A tryptophan lies on one strand of a cupin domain-containing protein from Burkholderiaceae, in a site it shares with arginines and glutamates. That protein is our target, and the binder is a 122-residue nanobody. Every structure and outcome here comes from computation, with no affinity measured.

Target sequence: MKKQPEKKDKSAKEEKSAKKEKSPKKGQSTKSSPSKIQSALPYVVNVDNVREIERLNGEHWGSAWKPLTPALDSIPGRLGANLTRLPPGRTACPFHAHAREDEVFFVLSGRGVLRYGNALQEIRAGDCISCPAGMGVAHQLANPFDEDLLFFAVGLNDPHEVCTYPDTGKVMIRSLNKVARLAETPYLDGEPDTPRVLELARSIAGVSVGKSKGKNKKRKR

Starting nanobody: EVQLVESGGGLVQPGGSLRLSCAASGFTLEDNIIGWFRQAPGQEREFVAWILFETGATYYSDSAKGRFTISRDNAKNTVYLQMNSLKPEDTGVYFCAKKYAGRNPGGLFRSWGQGTQVTVSS

Numbering runs sequentially along each chain, without an antibody scheme. The tryptophan is target W65, which meets Y100 and A101 in the binder's CDR3 loop. Acidic residues in CDR1 and CDR2 gather around target R51.

## Variant 1: positions 57 and 103

With A to F at position 57 and R to N at position 103 in place, the binder is predicted to fall far short of the start. Binder A57 had touched target L41, while R103 formed salt bridges with target E101 and E103. Asparagine lacks arginine's reach and charge, but no reliable pose emerges to show what either mutation does.

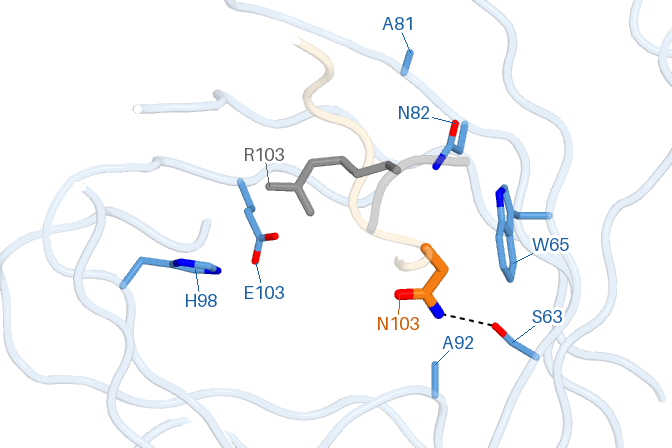
R to N at position 103 (old side chain gray, new orange), with target W65, N82 and E103 in blue. Each close-up shows one of several predicted models, with close polar atoms joined by dashes; the text counts only contacts that most of the models share.

## Variant 2: positions 100 and 105

In this model, Y to F at position 100 and P to G at position 105 appear to leave the binder much worse at binding. Binder Y100 had rested against target I53, R55 and W65, and P105 made a backbone hydrogen bond to target R174. The lost hydroxyl or a floppier CDR3 could matter, though the new pose is too uncertain to say.

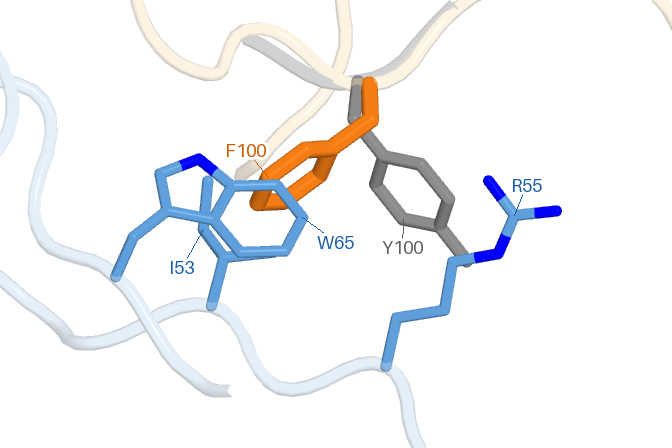
Y to F at position 100, laid onto the earlier pose beside target I53, R55 and W65.

## Variant 3: positions 59 and 105

If Y to F at position 59 and P to Q at position 105 are introduced, binding is predicted to improve. Binder residue 59, in CDR2, moves from target S74 and I75 to P76, a reasonable partner for a nonpolar ring. Binder W50 also gains contact with P76 and a hydrogen bond to the S74 backbone. Q105 has no stable partner, so the benefit may lie in CDR2, though neither mutation is tested alone. Both carry forward.

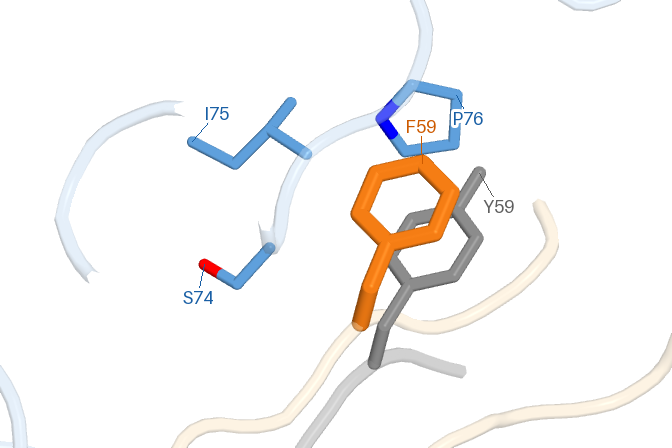
Y to F at position 59, with target S74, I75 and P76.

## Variant 4: positions 103 and 110

With R to Y at position 103 and R to E at position 110, the binder outperforms the best design so far in the prediction. Binder Y103 gives up arginine's salt bridges, but hydrogen-bonds to target E103 and lies against target G80, A81 and A153 through G155. At binder position 110, a positive charge near target R55 becomes a salt bridge to it. Turning repulsion into attraction is a plausible source of the gain, and both mutations are kept.

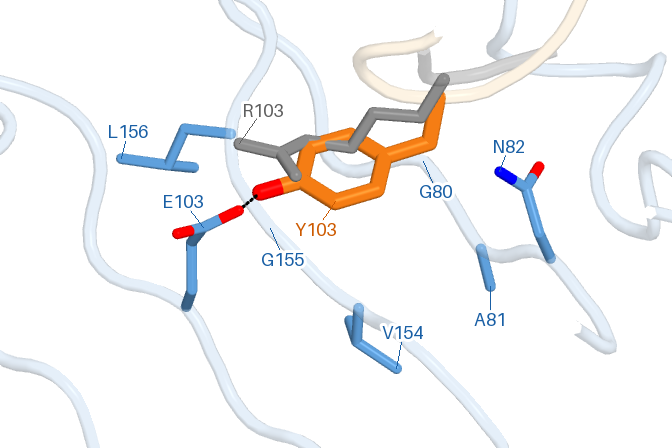
R to Y at position 103, among target G80, N82, E103 and G155.

## Variant 5: positions 50 and 106

W to N at position 50 and G to Y at position 106 appear to leave modelled binding no better or worse. Binder N50 keeps the hydrogen bond to the target S74 backbone but loses contact with P76. Y106, like the glycine before it, only grazes the target, so its bulk seems to add little. Neither is kept.

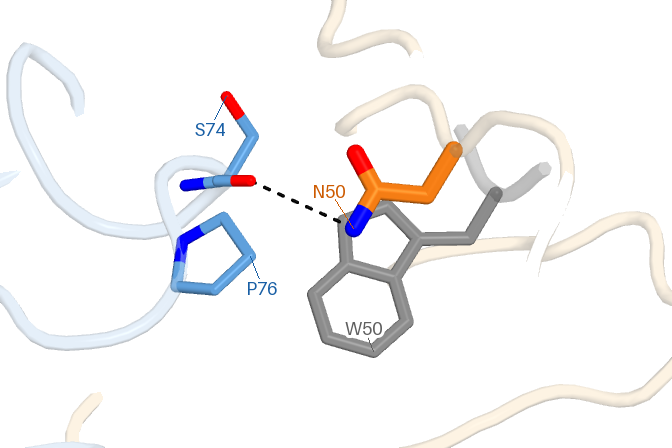
W to N at position 50, beside target S74 and P76.

## Variant 6: positions 104 and 109

Introduce N to H at position 104 and F to W at position 109, and binding is expected to stay about the same. Binder residue 104 loses its hydrogen bond to target E103. W109 preserves the backbone hydrogen bond to target N177 and adds packing there. These effects may cancel or simply be small, and the best design so far stands.

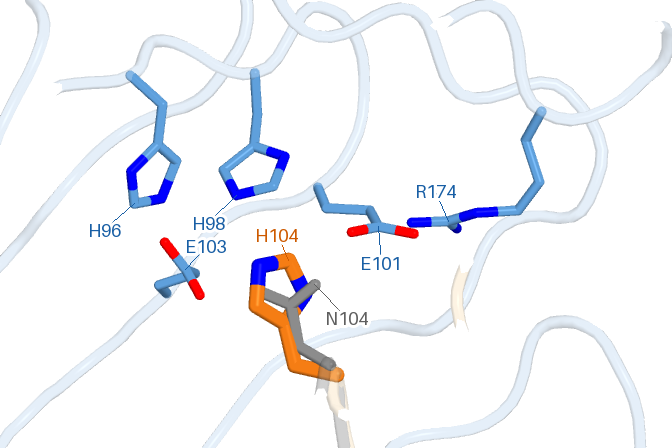
N to H at position 104, near target H96, H98 and E103.

## Variant 7: positions 52 and 105

With L to W at position 52 and Q to L at position 105, the binder is predicted to match the best design so far. Binder residue 52 stays on target D73 and trades S74 for P67. L105 touches target W65, as Q105 has since variant 4. Similar contacts fit a similar result, and neither mutation is adopted.

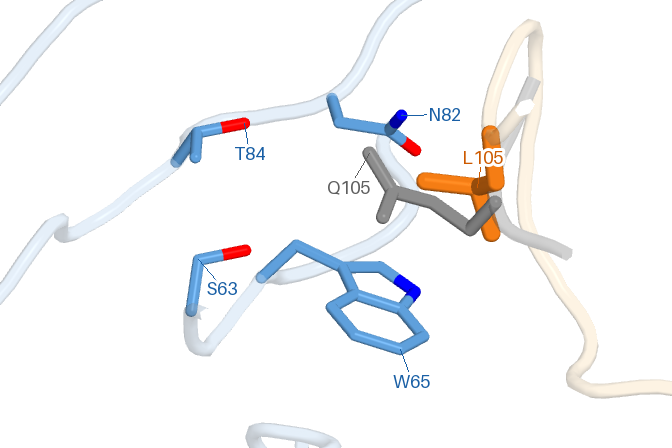
Q to L at position 105, with target S63, W65, N82 and T84.

## Variant 8: positions 31 and 100

In the model, D to L at position 31 and Y to W at position 100 leave the binder far worse than the best design so far. Binder D31 had a salt bridge to target R51, which leucine cannot make, and L31 finds no lasting contact. The nanobody takes a different pose, with W100 on target M172 instead of I53, R55 and W65. Either loss could be responsible.

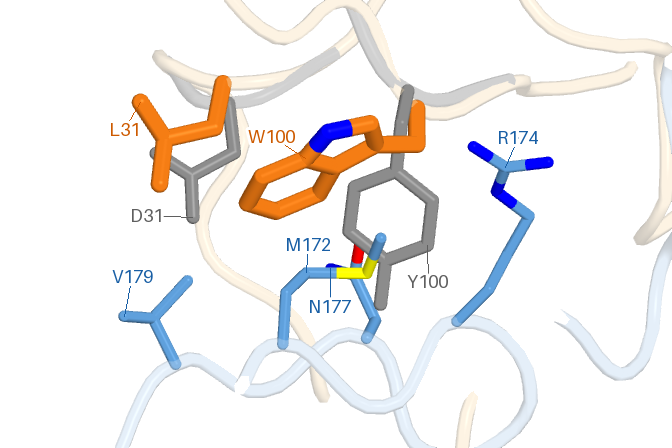
Y to W at position 100 and D to L at position 31, with target M172, R174 and N177 and the old binder laid onto the new pose.

## Variant 9: positions 54 and 109

If E to W at position 54 and F to T at position 109 go in, predicted binding weakens sharply. Binder residue 54 swaps its salt bridge to target R51 for contact with V50. T109 touches target R174 and loses the backbone bond to N177. The backbone bond from binder A101 to target W65 also disappears, suggesting a wider disturbance.

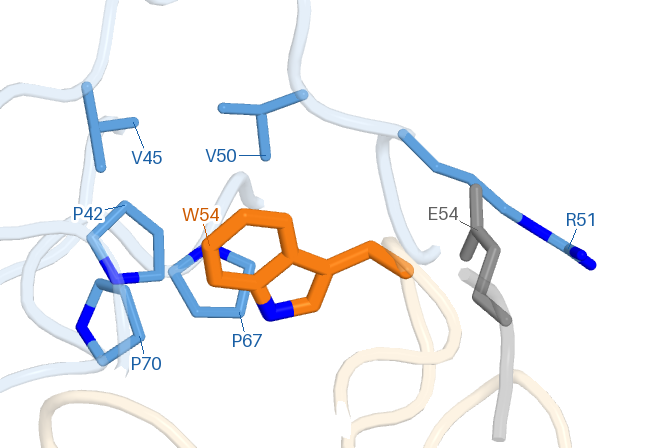
E to W at position 54, near target V50 and R51, with the old binder laid onto the new pose.

## Variant 10: positions 58 and 109

With T to Y at position 58 and F to H at position 109, the binder is computed to trail the best design so far by a wide margin. Binder T58 only brushed target S74, whereas Y58 reaches Q38, S39 and A40. However, H109 loses the bond to target N177, and binder W50 and F59 both leave target P76. The new packing apparently cannot compensate.

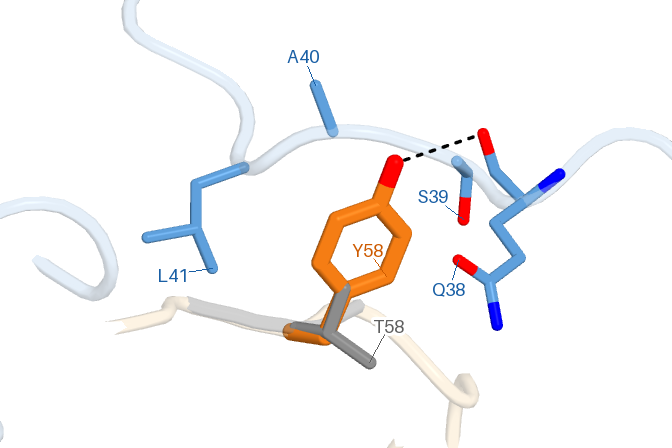
T to Y at position 58, beside target Q38 through L41, with the old binder laid onto the new pose.

## Variant 11: positions 102 and 109

G to A at position 102 and F to Y at position 109 appear to make modelled binding much worse. Binder A102 presses on target P67, which glycine only skimmed, and Y109 keeps the backbone bond to target N177. Binder W50 loses target P76, but the contacts do not explain so large a drop.

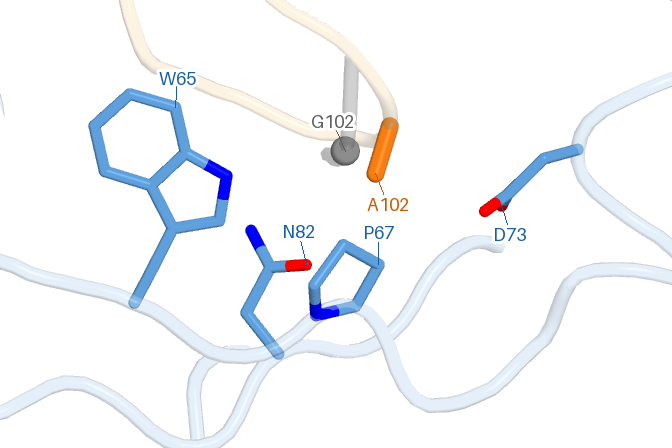
G to A at position 102, among target W65, P67, D73 and N82.

## Variant 12: positions 31 and 106

Introduce D to S at position 31 and G to Q at position 106, and binding is expected to weaken. Binder S31 still touches target I53 but has no charge to pair with R51. Q106 gains a backbone hydrogen bond to target R174, which may be too little to repay the lost salt bridge.

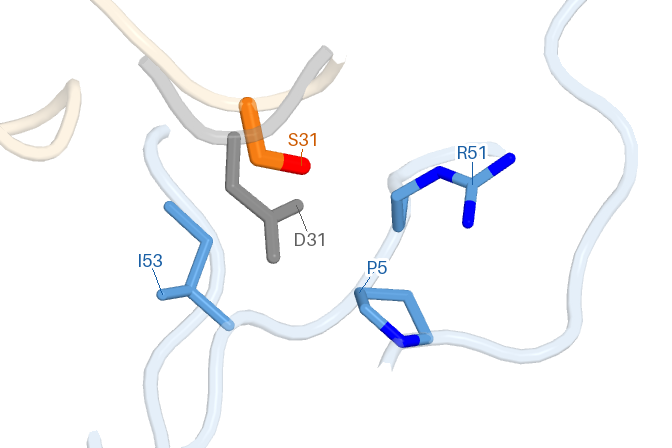
D to S at position 31, near target R51 and I53, with the old binder laid onto the new pose.

## Variant 13: positions 100 and 103

With Y to E at both positions 100 and 103, the binder is predicted to underperform the best design so far. Binder E100 gains a salt bridge to target R55 and keeps W65, but loses I53. The glutamate at binder position 103 retains almost none of tyrosine's contacts, plausibly because target E101 and E103 repel it.

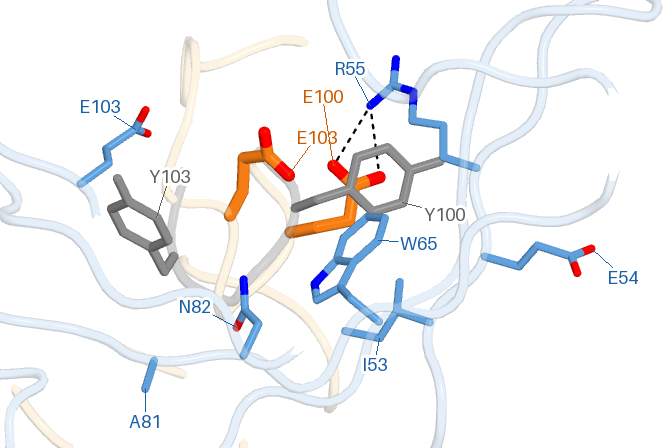
Y to E at positions 100 and 103, with target R55, W65, N82 and E103.

## Variant 14: positions 31 and 57

In this model, D to N at position 31 and A to Y at position 57 leave the binder far worse at binding. Binder N31 keeps aspartate's shape and its contact with target I53, but loses the R51 salt bridge. Y57 reaches target Q38 as well as L41, and the pose shifts. Lost charge, added bulk or both may be at work.

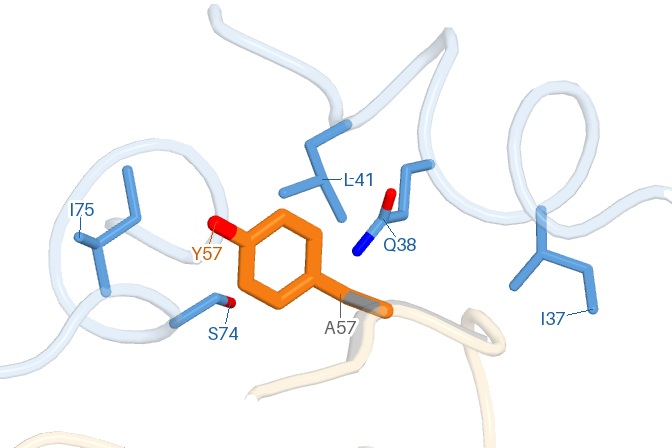
A to Y at position 57, near target Q38 and L41, with the old binder laid onto the new pose.

## Variant 15: positions 52 and 103

If L to I at position 52 and Y to R at position 103 are introduced, predicted binding improves on the best design so far, still variant 4. Binder I52 touches target D73 and S74, just as leucine did. R103 regains salt bridges to target E101 and E103 and hydrogen bonds to the G155 and L156 backbones. That makes arginine the likelier contributor, and suggests variant 4 gained despite its tyrosine. Both mutations are kept.

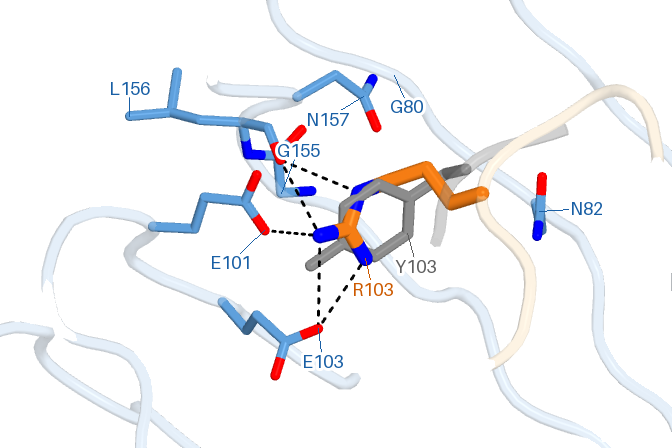
Y to R at position 103, among target E101, E103, G155 and L156.

## What the target wants

Variant 15 is the best overall, ranking far above the start with a confidently predicted interface.

Final sequence: EVQLVESGGGLVQPGGSLRLSCAASGFTLEDNIIGWFRQAPGQEREFVAWIIFETGATFYSDSAKGRFTISRDNAKNTVYLQMNSLKPEDTGVYFCAKKYAGRNQGGLFESWGQGTQVTVSS

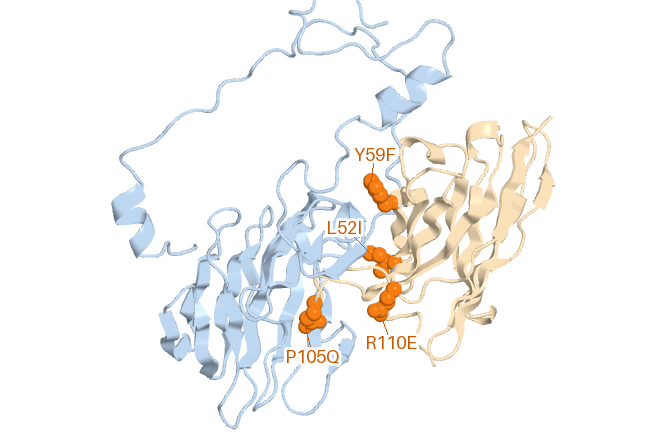
The final complex, target pale blue and binder pale orange, with side chains that differ from the start as orange spheres.

Because mutations came in pairs, preferences at single positions are inferences. The predictions favor matched charges: binder R103 for target E101 and E103, binder E110 for target R55, and binder D31 and E54 for target R51. They also favor aromatic packing, with binder Y100 against target I53, R55 and W65, and binder F59 on target P76. Backbone hydrogen bonds tie binder A101 to target W65 and binder F109 to target N177.

Binder positions 50, 52 and 104 seem more forgiving, and 109 tolerates tryptophan. The predictions argue against removing the charge at 31 or 54, replacing Y100, putting asparagine or glutamate at 103, or adding a large ring at 57. Variants with threonine, histidine or tyrosine at 109 also fare poorly, though their partner mutations may share the blame.